Side-chain recognition between a minibinder and a DUF6809 family protein

The target is a DUF6809 family protein from Paenibacillaceae, possibly a single domain of it. Its site combines a short helix and the adjoining loop with one face of a long, largely nonpolar helix. The binder has 77 residues in three helices. All structures and binding effects described here are computed, not measured.

Target sequence: MTNKISKPSNASKVSRVSIIEELYNDNLYPSARIVSKDPNYRETGGKINDLMAEWKAKLTQEDYDKLVELLDYHHSMHDMDTAASFAYGFKLGASIMLEVFEGQGDLIRPRNE

Starting binder sequence: SVFEEAKKLMKKAVDGSLTPDEVYEEGKKIFKKYKAAKAKAEEEGDEEELSKLAKAEMMLIAMAGYKKAYNYFANNN

A model of the two together, with the target as the first chain:
């Protein structure tokens, strides 16, 4: 043995855990707040609140509860559509990635000119 | 190979034959093989394998992100 080897500090390597390791250890999640950046988003929310207050004042409690239930179903369907739209975007991007990676195996192809 | 397994898994994610959760669980198994294959390719200086593993890494990251974001949208009402 020609030299003593100083241990490099493993603390600096441990502090730089790769992102793929974090993803597959169940550690990384999307931000808790994903909201629209549409400039009208807050105004539209305000209009919804104003209309709900108006209907609460005009309806019986029983009928107002049915209105809330209707809106809850609508929100549930919207969440289903949002998840489906996201899945479609992923599938399109993944399909493009697969074509690029498979196309890199075809360096030369015959042409009939 | 790890590259071919990652491609096969991503095709199942695209065609919908596996749910996002199933894609993630299969991705964990491939990631373990990826780590071993990467260490071996680095030791051997196998640049062609390292190039394929980089592509596999991109696919594995995309599939993990897919599961986590999909579940956020589906479960966060």
């Amino acid at each position: 043995m020609t030299n003593k080897i100083s241990k490099p500090s493993n603390a600096s390597k441990v502090s730089r855990v790769s992102i793929i390791e974090e993803l597959y250890n169940d550690n990384l999640y999307p931000s808790a707040r994903i909201v629209s950046k549409d400039p009208n988003y807050r105004e539209t929310g305000g209009k919804i609140n104003d209309l709900m207050a108006e209907w609460k004042a005009k309806l019986t409690q029983e009928d107002y509860d049915k209105l809330v239930e209707l809106l809850d179903y609508h929100h549930s369907m919207h969440d289903m559509d949002t998840a489906a739209s996201f899945a479609y975007g992923f599938k399109l991007g993944a399909s493009i990635m697969l074509e690029v990676f498979e196309g890199q195996g075809d360096l030369i192809r015959p042409r009939n000119e | 190979s790890v590259f071919e397994e990652a491609k096969k898994l991503m095709k199942k994610a695209v065609d919908g034959s596996l749910t996002p959760d199933e894609v993630y669980e299969e991705g964990k198994k491939i990631f373990k093989k990826y780590k071993a294959a990467k260490a071996k390719a680095e030791e051997e200086g196998d640049e062609e394998e390292l190039s394929k593993l980089a592509k596999a890494e991109m696919m594995l990251i995309a599939m993990a992100g897919y599961k986590k974001a999909y579940n956020y949208f589906a479960n966060n009402n």

Each candidate is made from the reference, the best design so far, and compared with it. Mutated positions always belong to the binder.

The first candidate changes A to Q at position 13 and Y to R at position 70. A13 touches target F90, while Y70 lies against target A83, F86 and A87. The prediction is a large regression from the reference, with no reliable bound arrangement. Both mutations bring polar groups to a nonpolar face, a likely cost, though their shares cannot be separated.

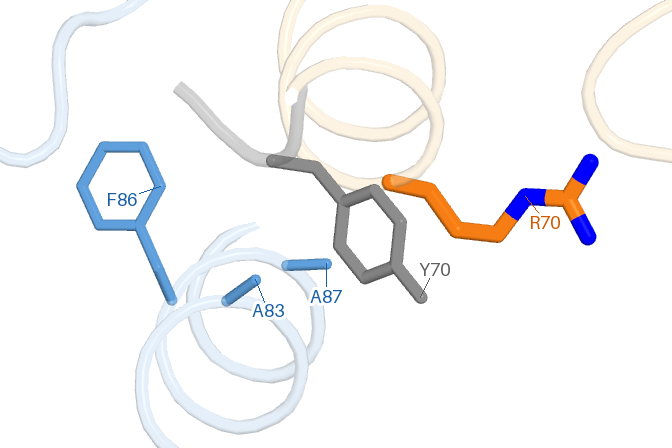
Y to R at position 70 near target A83, F86 and A87, with the old side chain gray, the new one orange and target residues blue. Each close-up shows one of several predicted models, with close polar atoms joined by dashes; the text follows the consensus of the predictions, so the two can differ.

The next candidate changes K to M at position 55 and A to Y at position 69. K55 touches target F101 and hydrogen-bonds to Q104; A69 meets target F86. The predicted effect on binding is positive, and this becomes the reference. M55 rests against both F101 and Q104, and Y69 reaches beyond F86 to target P30 and I34, although binder Y66 loses F86. A ring bridging the target's loop and long helix plausibly buries more nonpolar surface, but the methionine may also contribute.

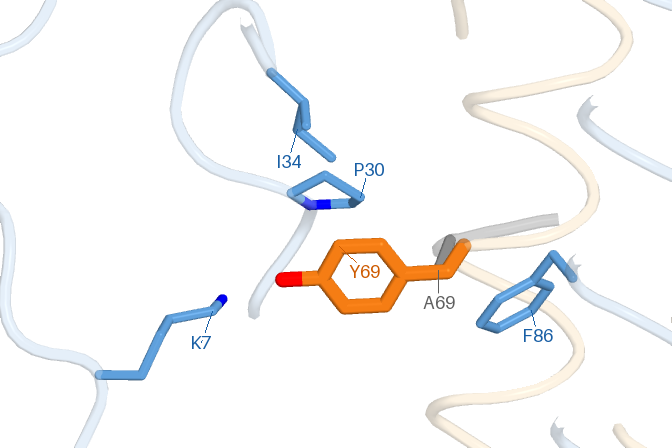
A to Y at position 69, with target P30, I34 and F86.

On the second helix, K becomes L at position 28 and F becomes Y at position 31. K28 leans on target Y24 and forms a salt bridge with D26; F31 covers target I20, E21 and Y24. This variant should bind about as well as the reference, which stays. Both new residues keep the packing. The salt bridge goes, but binder K68 now pairs with target D26, perhaps compensating.

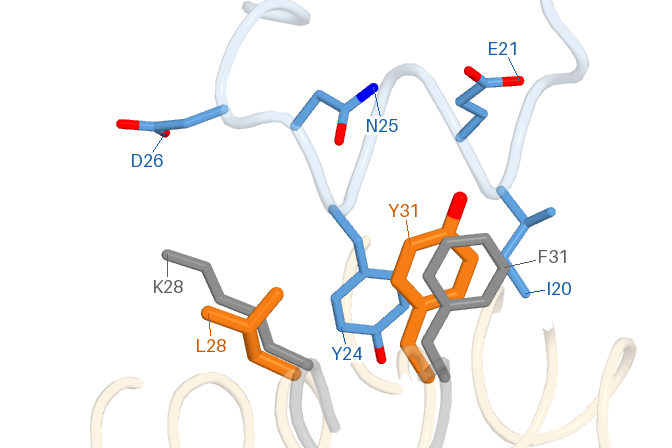
K to L at position 28 and F to Y at position 31, with target I20, E21, Y24 and D26.

Another candidate changes Y to S at position 24 and G to V at position 65. Binder Y24 lies against the target's own Y24 and hydrogen-bonds to target D26 and the L23 backbone; G65 grazes target F86. Predicted affinity falls, and the pair is dropped. S24 hardly reaches the target, and V65 only brushes L23 and F86. Serine is probably too short to replace tyrosine's packing and hydrogen bonds, though valine may share the cost.

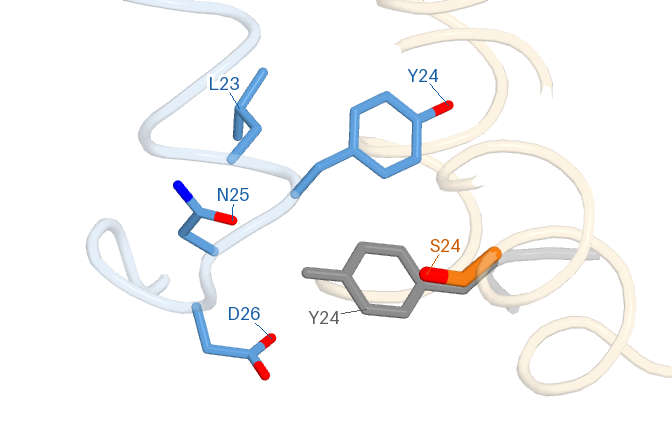
Y to S at position 24, with target L23, Y24 and D26.

F to Y at position 31 returns, now with G to N at position 65. The old residues respectively cover target I20, E21 and Y24 and skim target F86. The modelled result is an improvement, and both mutations enter the reference. Y31 keeps the same partners, N65 lightly touches target L23 and F86, and binder K68 shifts from target L28 to Y29. These small changes do not explain the gain.

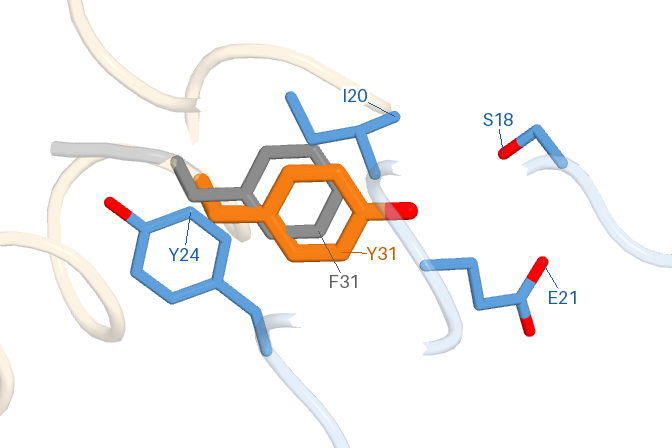
F to Y at position 31, with target I20, E21 and Y24.

On the third helix, K becomes Y at position 67 and A becomes R at position 74. K67 scarcely meets target Y29, and A74 only grazes target D79 and A83. The computed effect on binding is neutral, so neither is kept. Y67 stays marginal, while R74 lies along target M80 and A83. Added contact at this edge apparently need not bring a gain.

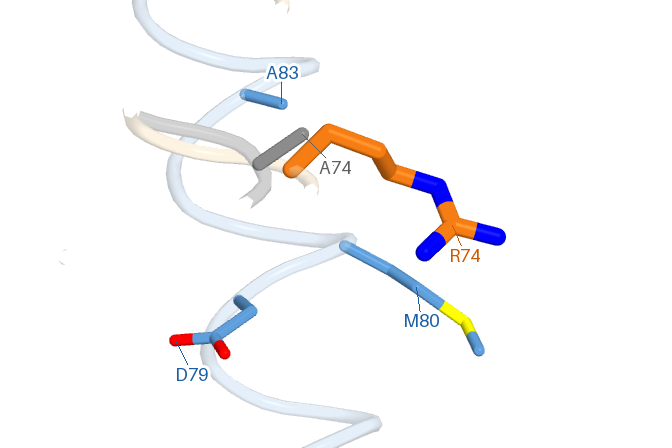
A to R at position 74, with target D79, M80 and A83.

The following candidate changes V to S at position 14 and Y to L at position 34. V14 sits against target A94, and Y34 brushes target I20. It is expected to bind less tightly than the reference and is set aside. L34 remains peripheral, while S14 hydrogen-bonds to target S95 and the K91 backbone. Such bonds must compete with water and may not repay the lost nonpolar contact.

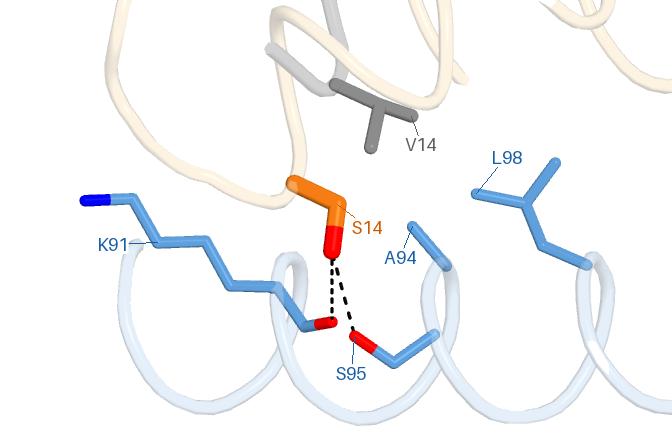
V to S at position 14, with target K91, A94 and S95.

Next, G becomes D at position 16 and Y becomes F at position 66. G16, in a loop, just reaches target K91; Y66 rests on target A87 and F90. The pair would seem to leave predicted affinity where it was, and the reference stands. D16 forms a salt bridge with K91 and F66 keeps the ring's contacts, though binder V14 loses target A94. The tyrosine hydroxyl appears dispensable.

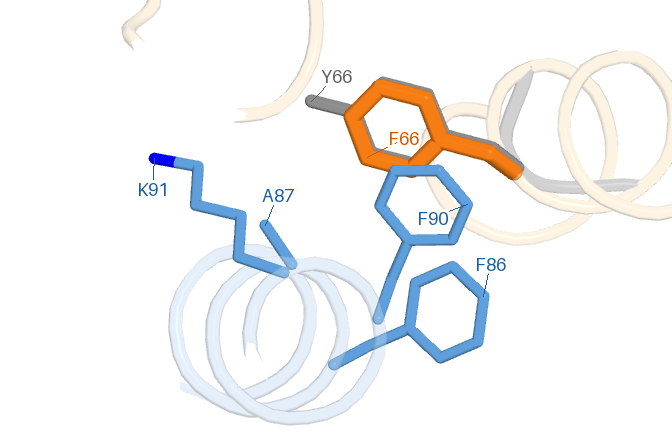
Y to F at position 66, with target A87 and F90.

A further candidate changes K to M at position 11 and M to E at position 59. K11 touches target L98 and pairs with E102; M59 contacts target F101. The prediction is a regression, so both are discarded. M11 keeps L98 but cannot form the salt bridge, and E59 places a carboxylate beside F101. Either the lost charge pair or the charge against a nonpolar ring could be responsible.

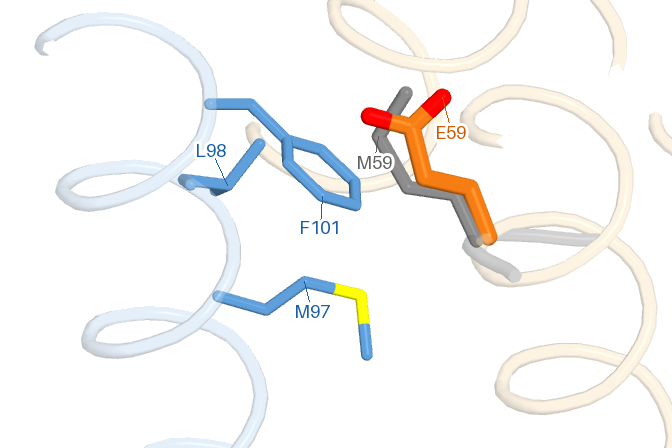
M to E at position 59, with target M97, L98 and F101.

Y to K at position 24 is then combined with F to L at position 73. Binder Y24 contacts target Y24 and hydrogen-bonds to L23 and D26; F73 nestles among target I34, T82, A83 and F86. The predicted effect is strongly negative, and no dependable complex emerges. Removing well-connected rings from separate parts of the interface probably costs too much packing. The reference is unchanged.

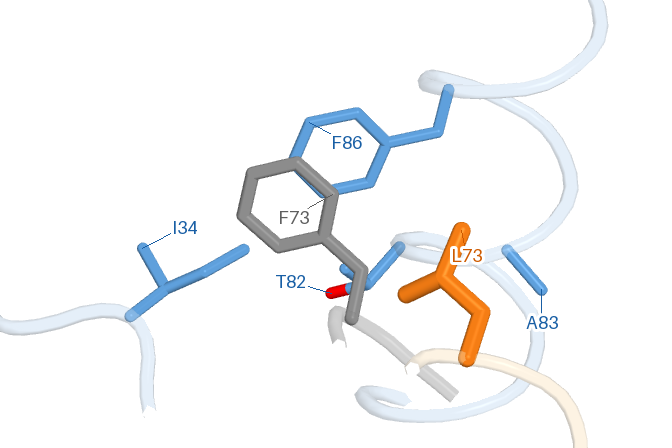
F to L at position 73, with target I34, T82, A83 and F86.

Another pairing changes A to E at position 13 and Y to L at position 66. Both old residues touch target F90, and Y66 also meets A87. This variant should bind far less tightly, and its placement on the target is uncertain, so it is dropped. A charge beside F90 and the loss of a neighbouring ring could each disrupt this nonpolar patch.

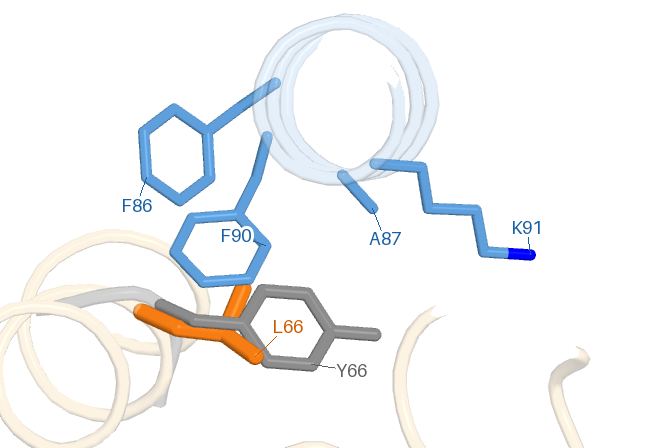
Y to L at position 66, with target A87 and F90.

The next mutations are M to A at position 10 and Y to E at position 69. M10 spans target A94, M97 and L98, while Y69 bridges target P30, I34 and F86. Predicted affinity drops sharply, without a trustworthy bound structure, and neither is retained. Alanine likely leaves a gap, and glutamate brings charge into nonpolar surroundings.

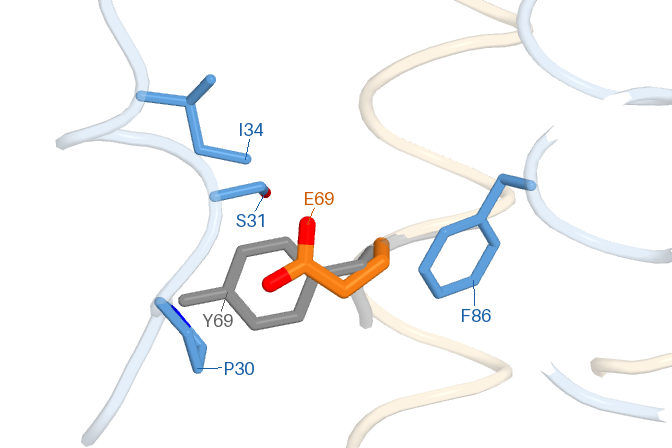
Y to E at position 69, with target P30, I34 and F86.

K to Y at position 28 now accompanies Y to L at position 66. K28 touches target Y24 and pairs with D26; Y66 covers target A87 and F90. The model gives a large regression, and the reference holds. Y28 keeps the packing without the salt bridge, L66 reaches only F90, and binder Y24 loses its bonds to target D26. Both candidates with L66 fare badly whereas F66 is tolerated, suggesting that a ring matters here, although leucine is never tested alone.

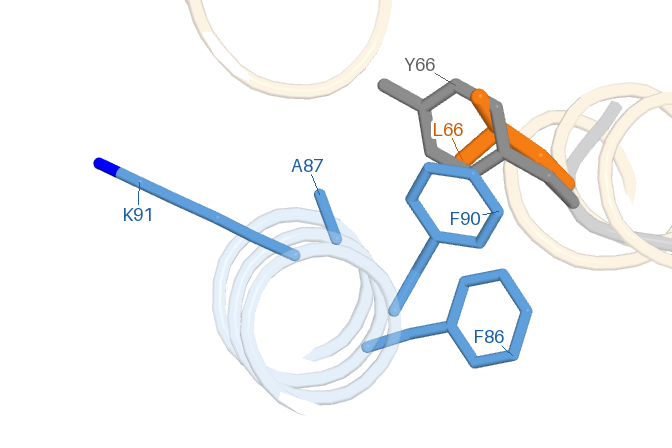
Y to L at position 66, with target A87 and F90.

Another candidate changes E to D at position 42 and L to F at position 60. E42 has no lasting target contact; L60 fits against target I20 and Y24, its backbone hydrogen-bonding to the latter. The computed effect is strongly negative, so the pair is discarded. D42 stays clear of the target. F60 keeps I20 and the hydrogen bond but no longer packs against target Y24, and binder A64 loses its bond to that residue. The larger ring probably distorts a snug fit.

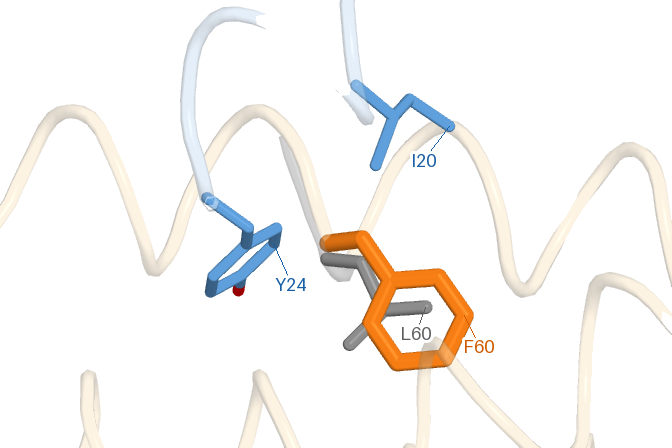
L to F at position 60, with target I20 and Y24.

L to I at position 60 follows, with K to Y at position 68. L60 contacts target I20 and Y24; K68 lies along target L23, Y29 and P30 and hydrogen-bonds to the L23 and N27 backbones. The variant is expected to bind far less tightly and is not kept. I60 retains target Y24 but loses I20, and Y68 trades the lysine's contacts for target L28 alone. Leucine's particular shape and lysine's flexible reach may both matter.

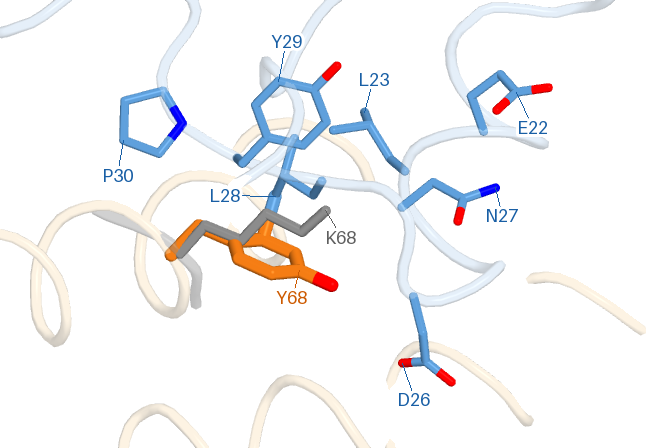
K to Y at position 68, with target L23, N27, L28, Y29 and P30.

Next, M becomes L at position 10 and M becomes F at position 59. M10 touches target A94, M97 and L98, and M59 touches target F101. Predicted affinity seems to stay level, leaving the reference in place. L10 exchanges M97 for target F90, while F59 adds M97; binder F3 and A13 lose their contacts. This surface apparently accepts different bulky nonpolar shapes.

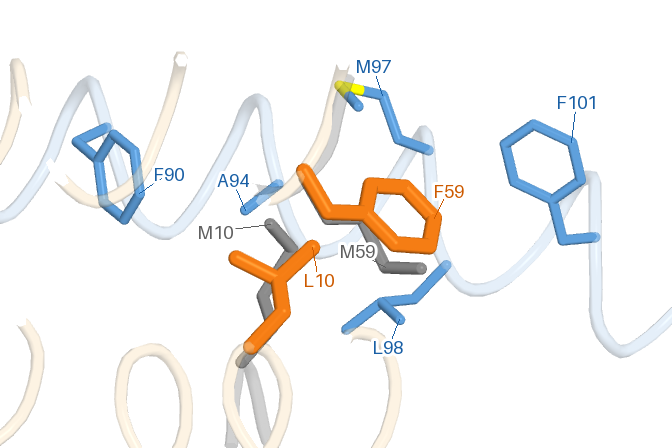
M to L at position 10 and M to F at position 59, with target F90, A94, M97, L98 and F101.

E to V at position 47 is paired with A to L at position 74. E47 has no steady target partner, and A74 skims target D79 and A83. The prediction shows no appreciable change, and the reference remains. V47 also stays out of contact, while L74 meets target M80 and A83, as arginine does, again without evident benefit.

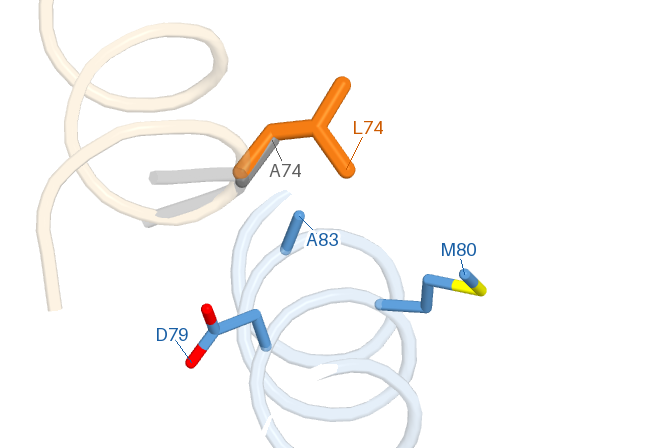
A to L at position 74, with target D79, M80 and A83.

A further candidate changes A to G at position 64 and A to R at position 74. A64 touches target L23 and Y24, its backbone hydrogen-bonding to the latter; A74 grazes target D79 and A83. The predicted effect is positive, and this becomes the reference. G64 keeps only the hydrogen bond, R74 lies along target M80 and A83, and binder Y24, Y34 and N65 gain contact with target L28, I20 and L23, respectively. Removing the methyl may let the helices settle closer. The earlier neutral result with R74 points toward glycine, but no candidate isolates it.

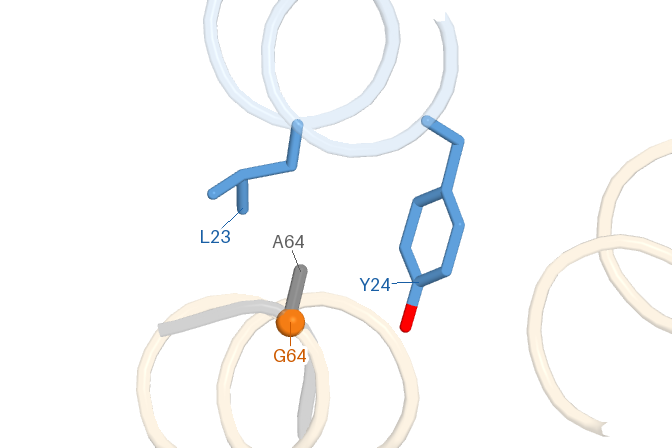
A to G at position 64, with target L23 and Y24.

This design is the best overall, with a confidently modelled interface and predicted binding far better than at the start. Its new residues are Y31, M55, G64, N65, Y69 and R74.

Final binder sequence: SVFEEAKKLMKKAVDGSLTPDEVYEEGKKIYKKYKAAKAKAEEEGDEEELSKLAMAEMMLIAMGNYKKYYNYFRNNN

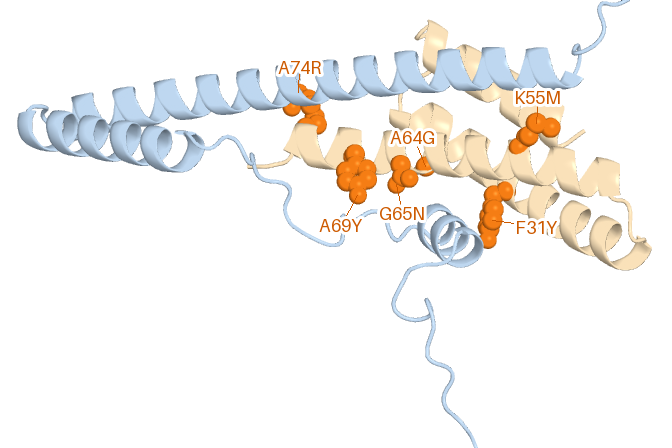
The final complex, with the target pale blue, the binder pale orange and side chains that differ from the start as orange spheres.

The predictions favor a broad nonpolar interface, with the caution that every mutation is tested in a pair. Aromatic rings at binder positions 66, 69, 70 and 73 cover target A83 to F90 and loop residues P30 and I34. Farther along the target's long helix, F90 to F101 suits a small residue at binder position 13, valine at 14 and bulky nonpolar groups at 10, 55 and 59, with binder K11 pairing with target E102.

Around the target's short helix and loop, the predictions favor binder Y24 and K68, a ring at 31, leucine at 60 and, tentatively, glycine at 64. Position 74 tolerates varied side chains. Best avoided are charged or polar replacements against the nonpolar face, loss of the central rings and reshaping of binder L60. An extra hydrogen bond or salt bridge does not by itself ensure better predicted binding.